Designing a minibinder against peptidyl-prolyl cis-trans isomerase

Target sequence: MTQAKAGDTLHLHYTGKLDDGSVFDSSQGREPLSFTLGSGQIIPGLDKGVTGMEEGEKRTVRVEPEEAYGEHHPERMQAVDRANIPDDIPTEPGTQLQVQTQDGQTVNVTVAEANEKELVLDANHPLAGKALTFDVELVKIDA

Starting binder sequence: SSRAYEAMLRVLRERFGLSPDEAERKLRELIRRFRRGDREAMYELAALLLRAFGPAGRIRPSRYMEEYFRLQ

Here is the predicted structure of the unmutated complex.
Amino acid sequence: MTQAKAGDTLHLHYTGKLDDGSVFDSSQGREPLSFTLGSGQIIPGLDKGVTGMEEGEKRTVRVEPEEAYGEHHPERMQAVDRANIPDDIPTEPGTQLQVQTQDGQTVNVTVAEANEKELVLDANHPLAGKALTFDVELVKIDA
Amino acid sequence: SSRAYEAMLRVLRERFGLSPDEAERKLRELIRRFRRGDREAMYELAALLLRAFGPAGRIRPSRYMEEYFRLQ
């Protein structure tokens, strides 16, 4: 029985979930994700978690933030006046926005908080600080 | 740009309490990491830019984070 090892190309179906049960990404309905194990193509915790799997094996892999997208940095959040926000866009918490700064740079953010006067914009990765759970199935190993 | 570089240095000194030398070292390292494709450095630089300059009124929905969540 061949077990997945560093250097192998793996074909993997996955469903990624947060602790609240919401799905943040899934290969369902698409081709399996293809990657070379041990190459840094995927987050470290998942790379470690699928090592040693056999073809056809299913596994649930938990990844702590340190081995996923890192910790959440509160200093990367900023309150902004709603007067700077167009009235015609959604601003509910969780909304992903592309913001042009006054110097012309583009910054991607998530709305962390919203009220009538302010939005709190979060420039962290949306999964920063979150533990991730992957339900995976190893479809194929190309050794 | 020189203008963005100086503005980010000011944020590092004033909001993060770094000495001029510490701010310069940190920003140079962030830029170096960013040029190598380090995504953490990208997010830190983006946060510094937003704080230094603020939004310009051009804001629109984005789906970039969905693509970023995919394991590559």
């Amino acid at each position: 029985m061949t077990q997945a090892k560093a250097g192998d190309t793996l074909h993997l179906h996955y469903t990624g979930k947060l602790d609240d049960g919401s799905v943040f990404d899934s290969s369902q309905g698409r081709e399996p994700l293809s990657f070379t194990l041990g190459s840094g193509q995927i987050i470290p915790g998942l790379d470690k978690g699928v090592t040693g799997m056999e073809e056809g094996e299913k596994r649930t892999v938990r990844v702590e933030p340190e081995e996923a997208y890192g910790e959440h940095h509160p200093e990367r959040m900023q309150a902004v006046d709603r007067a700077n926000i167009p009235d015609d866009i959604p601003t509910e918490p969780g909304t992903q926005l592309q913001v042009q700064t006054q110097d012309g740079q583009t910054v991607n953010v998530t709305v962390a908080e919203a009220n009538e006067k302010e939005l709190v914009l979060d420039a962290n990765h949306p999964l920063a600080g979150k533990a991730l759970t992957f339900d995976v199935e190893l479809v194929k190993i190309d050794a | 740009s020189s203008r963005a570089y100086e503005a980010m240095l000011r944020v590092l000194r004033e909001r993060f309490g770094l000495s001029p030398d510490e701010a310069e070292r940190k920003l140079r390292e962030l830029i170096r990491r960013f040029r190598r494709g380090d995504r953490e450095a990208m997010y830190e630089l983006a946060a510094l830019l937003l704080r230094a300059f603020g939004p310009a009124g051009r804001i629109r929905p984005s789906r970039y984070m969905e693509e970023y969540f995919r394991l590559q």

All structures and binding effects described here are predicted by computation, not measured.

1. The candidate puts threonine in place of Glu44, glutamate in place of Ala47, aspartate in place of Gly57 and tryptophan in place of Phe69. In the starting binder, Glu44 and Ala47 meet target Arg76, Gly57 grazes target Asn84 and Pro86, and Phe69 rests on target Phe24, His125 and Leu127. The result scores far below the start, which remains the working design. No reliable complex emerges, so contacts cannot identify the damaging swap.

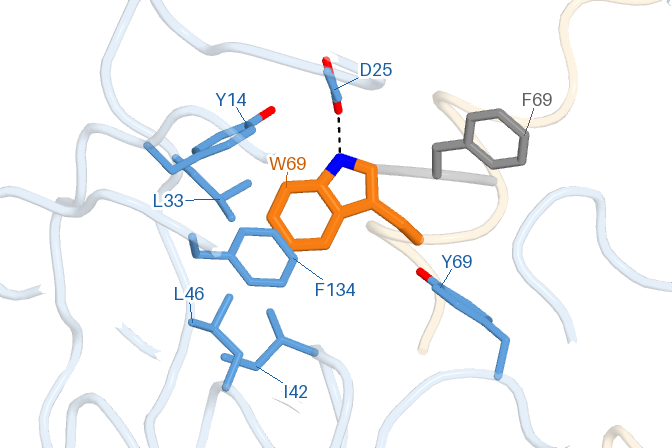
Tryptophan (orange) in place of Phe69 (gray), with target residues including Tyr14, Leu33 and Phe134 in blue. These views use one predicted model apiece and draw its polar contacts as dashes; the text counts only contacts that most of the models share.

2. Tyrosine goes in place of Glu44, lysine in place of Arg51, and valine in place of both Ala46 and Phe69. On the target, Glu44 pairs with Arg76, Arg51 hydrogen-bonds to the Glu75 and Met77 backbone, Ala46 grazes Val107, and Phe69 touches Phe24. The set is computed to be unfavorable. Lys51 keeps the backbone bonds and Val69 moves to target Tyr14, Leu33 and Phe134, but Tyr44 merely leans on Arg76. Losing that salt bridge may contribute.

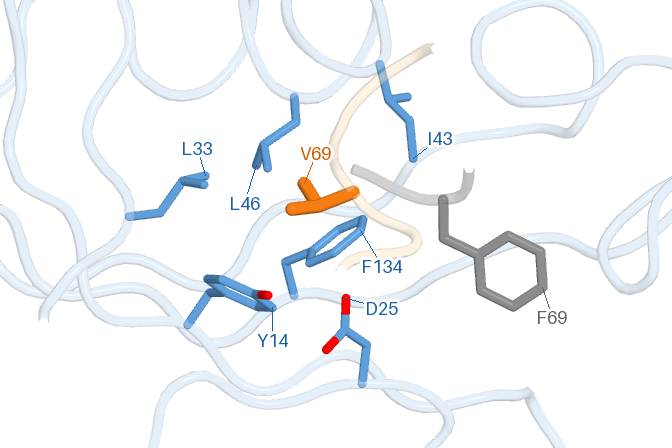
Valine in place of Phe69 near target Tyr14, Leu33 and Phe134, with the old binder overlaid on the new pose.

3. This candidate has tryptophan in place of Pro55, which touches target Val80 and Asn84, and glutamine in place of Tyr64, which contacts target Asn108 and Val109. By the model, it is less likely to bind. Trp55 additionally reaches target Ile85, Val99 and Leu121, but binder Leu50 loses Leu121 and Gln64 finds no lasting partner. The larger ring may gain its contacts at a neighbor's expense.

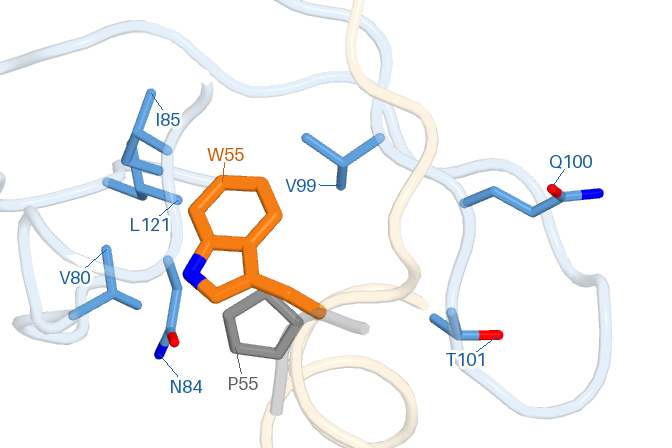
Tryptophan in place of Pro55, with target Val80, Ile85, Val99 and Leu121.

4. The swaps are phenylalanine in place of Tyr43, serine in place of Leu50, leucine in place of Phe69 and alanine in place of Leu71. Tyr43 and Phe69 both touch target His125, Leu50 meets target Gln78 and Leu121, and Leu71 sits against target Leu33, Ile42 and Phe134. Binding is much less likely, by the model. The binder cannot be placed with confidence; shrinking both leucines plausibly removes hydrophobic anchors.

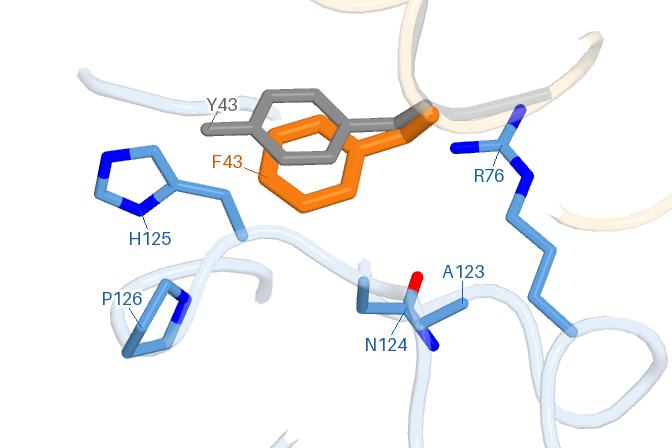
Phenylalanine in place of Tyr43, overlaid on the earlier pose beside target Arg76, Asn124 and His125.

5. Here serine stands in place of Phe16, tryptophan in place of Leu50, tyrosine in place of Met65 and methionine in place of Arg70. Phe16 has no stable target contact, Leu50 touches target Leu121, Met65 touches target Gln96 and Pro126, and Arg70 lies near the like-charged target Arg30. The candidate scores far below the working design. With no dependable pose, crowding at position 50 or a loosened binder fold are only guesses.

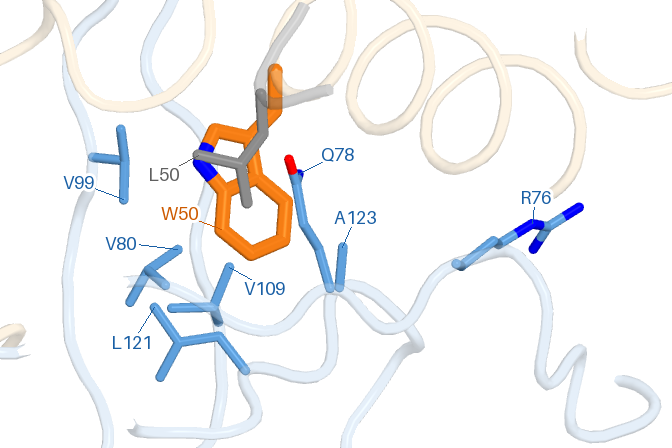
Tryptophan in place of Leu50, with target Gln78, Val109 and Leu121.

6. Aspartate goes in place of both Glu40 and Glu44 in helix 3. Each glutamate forms a salt bridge with target Arg76, and Glu40 also hydrogen-bonds to target His73. The pair is computed to be favorable and enters the working design. Both bridges survive and Asp40 adds a backbone hydrogen bond with Arg76, although Asp44 sits near the negative target Glu75. Shorter, less flexible acids may hold the arginine more snugly.

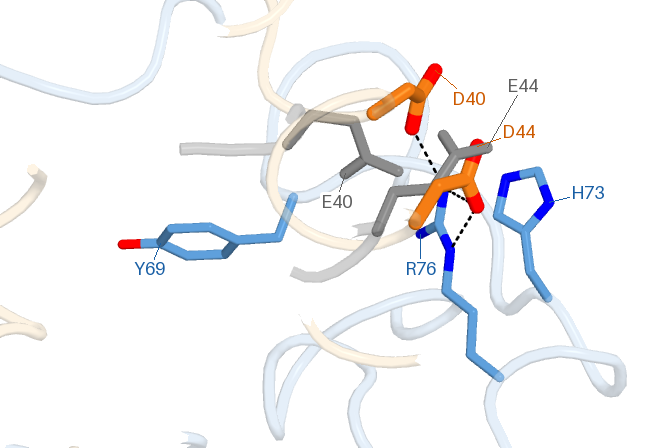
Aspartate in place of Glu40 and Glu44, with target Tyr69, His73 and Arg76.

7. The candidate carries serine in place of Leu50, valine in place of Pro55, and alanine in place of both Phe69 and Leu71. On the target, Leu50 now touches Val109 and Leu121, Pro55 meets Val80, Phe69 meets Tyr14 and Asp25, and Leu71 contacts Leu33, Ile42 and Leu46. The combination is computed to be strongly unfavorable. It yields no trustworthy complex, like candidate 4, which shares both leucine swaps. Lost hydrophobic bulk is again a likely cause.

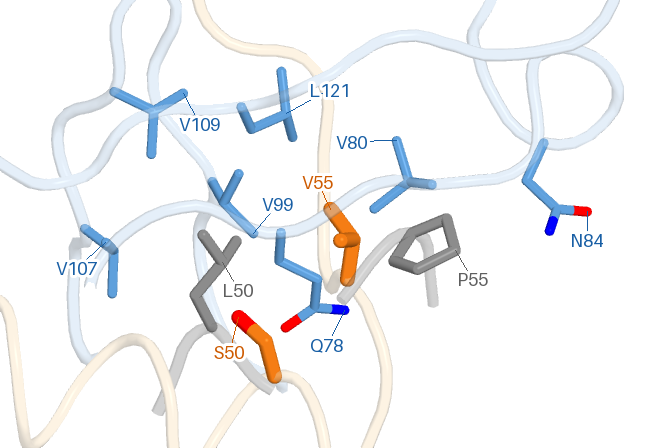
Valine in place of Pro55 and serine in place of Leu50, overlaid on the earlier pose near target Val80, Val109 and Leu121.

8. Valine goes in place of Arg15, glutamate in place of Asp21, and lysine in place of both Phe34 and Arg51. Only Arg51 steadily contacts the target, at Glu75, Met77 and Gln78; the others lie in helices 1 and 2. This candidate scores above the working design and replaces it. Lys51 preserves the bonds to the Glu75 and Met77 backbone, as suits a positive donor facing carbonyl oxygens. No single swap can take the credit.

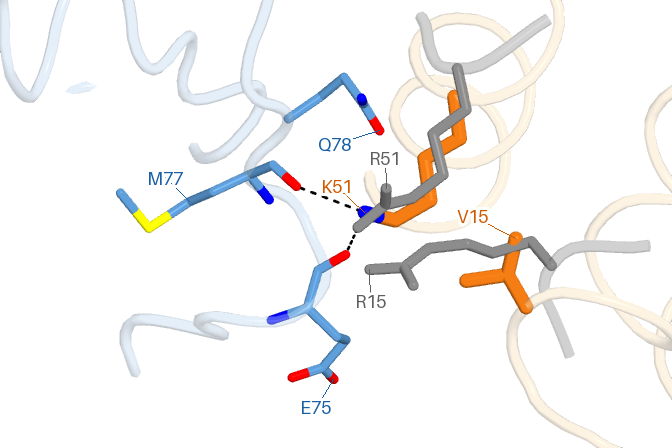
Lysine in place of Arg51 and valine in place of Arg15, with target Glu75, Met77 and Gln78.

9. The swaps are phenylalanine in place of Leu50, proline in place of Ile59, and leucine in place of both Tyr68 and Phe69. Leu50 touches target Gln78, Val109 and Leu121, Ile59 touches target Ile85 and Leu97, and both aromatic residues meet target Pro126. The model makes binding far less likely. Leu69 reaches target Tyr14, Leu33 and Phe134, but binder Arg58 loses its backbone pairing with target Gln100. Proline may distort the binder's short strand.

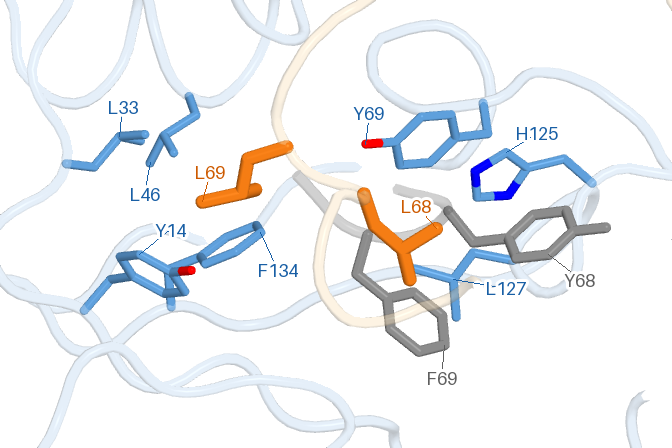
Leucine in place of Phe69 and Tyr68 near target Tyr14, His125 and Phe134, with the old binder overlaid on the new pose.

10. Tryptophan stands in place of Tyr43, which lies against target Arg76, Asn124 and His125, and phenylalanine in place of Tyr68, which hydrogen-bonds with target His125 and touches Pro126. The candidate scores below the working design. Trp43 keeps the same partners, whereas Phe68 only brushes target Tyr69. This suggests that the Tyr68 hydroxyl helps seat the binder's tail, though that swap is not tested alone.

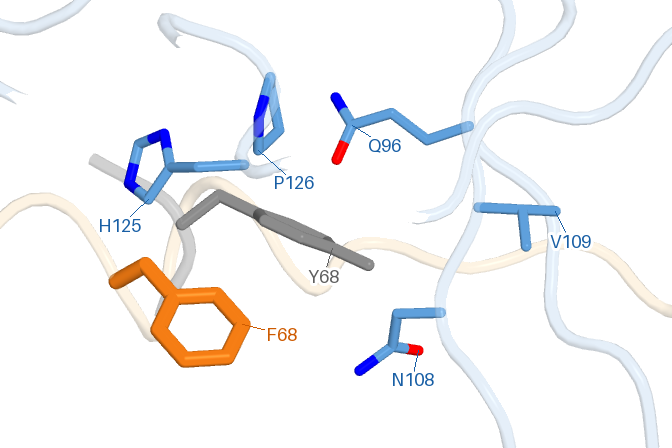
Phenylalanine in place of Tyr68, with target Gln96, His125 and Pro126.

11. Alanine goes in place of Glu66, a tail residue without a lasting target partner. The candidate scores about level with the working design and is not kept. Ala66 also makes no stable contact, so this charge seems to matter little.

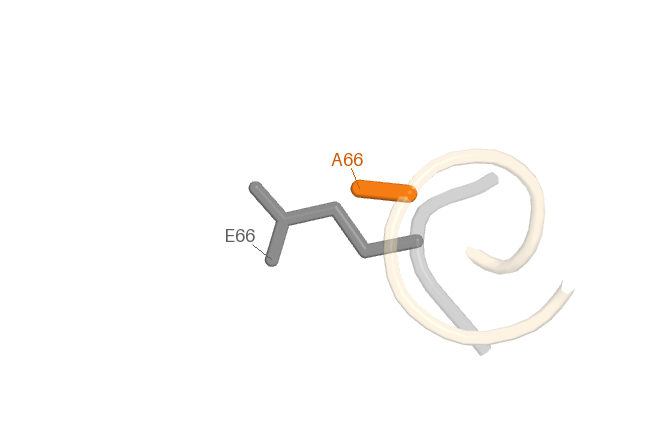
Alanine in place of Glu66, with no target residue near enough to draw.

12. This candidate has valine in place of Ala47, which touches target Arg76, and asparagine in place of Ile59, which rests on target Ile85 and Leu97. It is computed to be highly unfavorable. Val47 still meets Arg76, but Asn59 touches only target Val99. A polar amide probably suits this greasy patch poorly; proline in candidate 9 gave up the same two contacts.

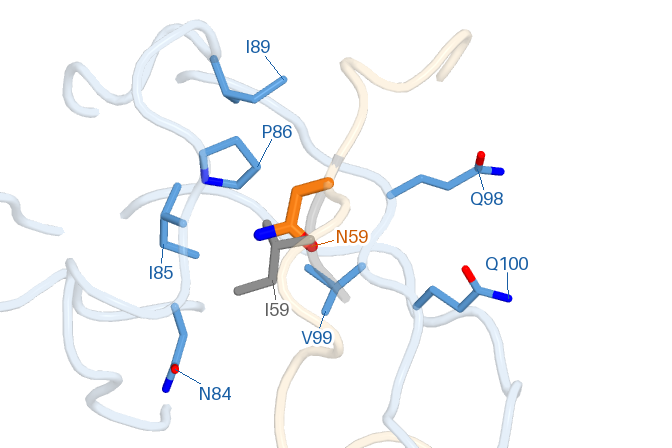
Asparagine in place of Ile59, with target Ile85, Ile89 and Val99.

13. The candidate puts arginine in place of Ala46, isoleucine in place of Phe53, glutamate in place of Arg70 and phenylalanine in place of Leu71. On the target, Ala46 grazes Val107, Phe53 covers Thr101 and Gln102, Arg70 grazes Asp25, and Leu71 contacts Leu33 and Ile42. It scores far below the working design. Arg46 gains packing, but Ile53 loses Gln102, and Glu70 and Phe71 only skim the surface. Poorer fit at position 53 or 71 could be responsible.

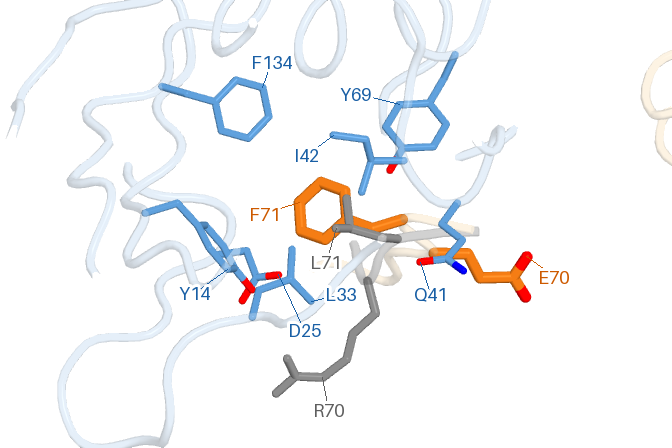
Phenylalanine in place of Leu71 and glutamate in place of Arg70, with target Asp25, Leu33 and Ile42.

14. Valine goes in place of Arg13, a helix 1 residue with no persistent target contact. By the model, this candidate is more likely to bind, and it becomes the working design. Val13 also stays off the target. Binder Lys51 gains a hydrogen bond to target Gln78, but so it does in candidates 9 and 12, so the contacts do not readily explain the gain.

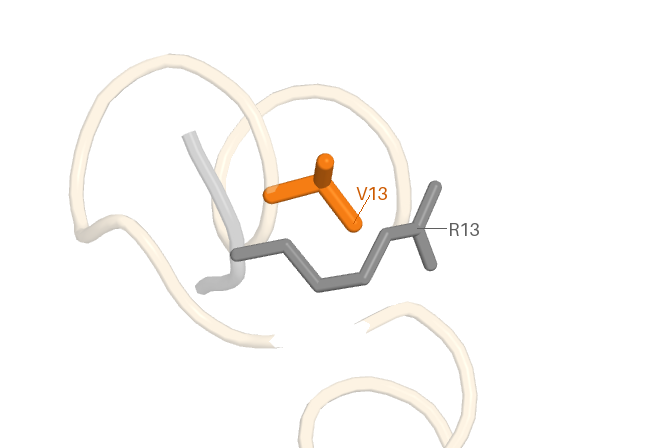
Valine in place of Arg13, with no target residue close enough to show.

15. Asparagine stands in place of Phe53, whose ring lies on target Thr101 and Gln102. This single swap is computed to be strongly unfavorable. Asn53 retains only Thr101, while binder Leu49 loses target Thr101 and Val107, and binder Leu50 loses target Val109. The large nonpolar ring probably helps seat this whole end of helix 3.

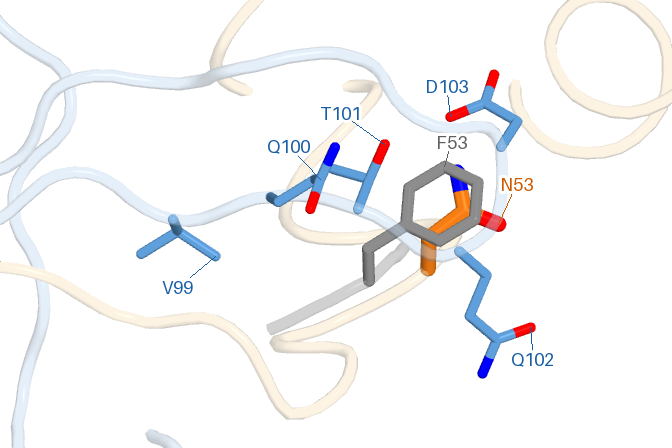
Asparagine in place of Phe53, with target Val99, Thr101 and Gln102.

16. Glutamine goes in place of Arg60, which pairs backbone to backbone with target Gln98, and lysine in place of Arg63, which just brushes that residue. Predicted binding is essentially unchanged, and the working design stays. Gln60 keeps the pairing and adds a hydrogen bond to Gln98, while Lys63 has no steady partner. Position 60 appears to act mainly through its backbone.

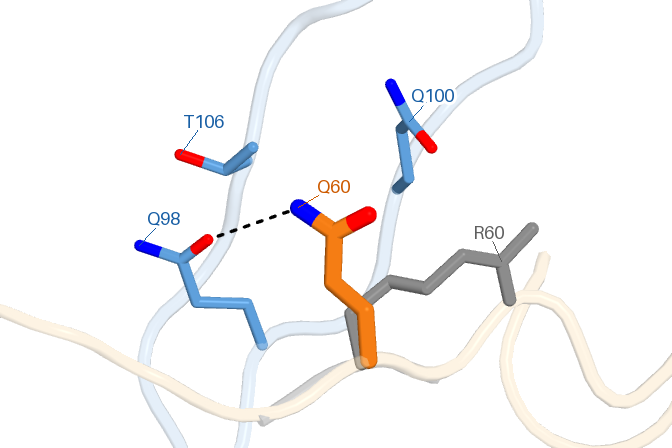
Glutamine in place of Arg60, with target Gln98, Gln100 and Thr106.

The best design overall is candidate 14, predicted to be far more likely to bind than the start. It carries Val13, Val15, Glu21, Lys34, Asp40, Asp44 and Lys51.

Final binder sequence: SSRAYEAMLRVLVEVFGLSPEEAERKLRELIRRKRRGDRDAMYDLAALLLKAFGPAGRIRPSRYMEEYFRLQ

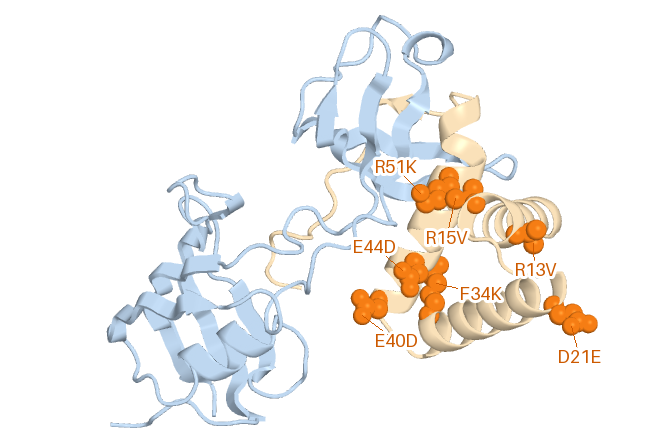
The final complex, with the target pale blue, the binder pale orange and side chains that differ from the start as orange spheres.

The predictions favor a binder that joins charge pairing with well-fitted hydrophobic anchors. On helix 3, they favor short acids at 40 and 44 for target Arg76, a positive donor at 51 for the target backbone at Glu75 and Met77, leucine at 50 against target Val109 and Leu121, and phenylalanine at 53 over target Thr101 and Gln102. In the strand, they favor isoleucine at 59 against target Ile85 and Leu97, flanked by backbone pairing with target Gln98 and Gln100. In the tail, they favor tyrosine at 68 beside target His125 and leucine at 71 among target Leu33, Ile42 and Phe134. Only Phe53 among these is tested alone; the rest are inferred from combined swaps.

By the same predictions, it is best to avoid shrinking or enlarging the leucine anchors, making positions 50, 53 or 59 polar, putting proline at 59, or removing the acid at 44. Every candidate replacing binder Phe69 also scores lower, though always alongside other swaps. Positions 60, 63 and 66 tolerate the swaps tried, and valine at 13 shows that a change away from the interface can also improve predicted binding.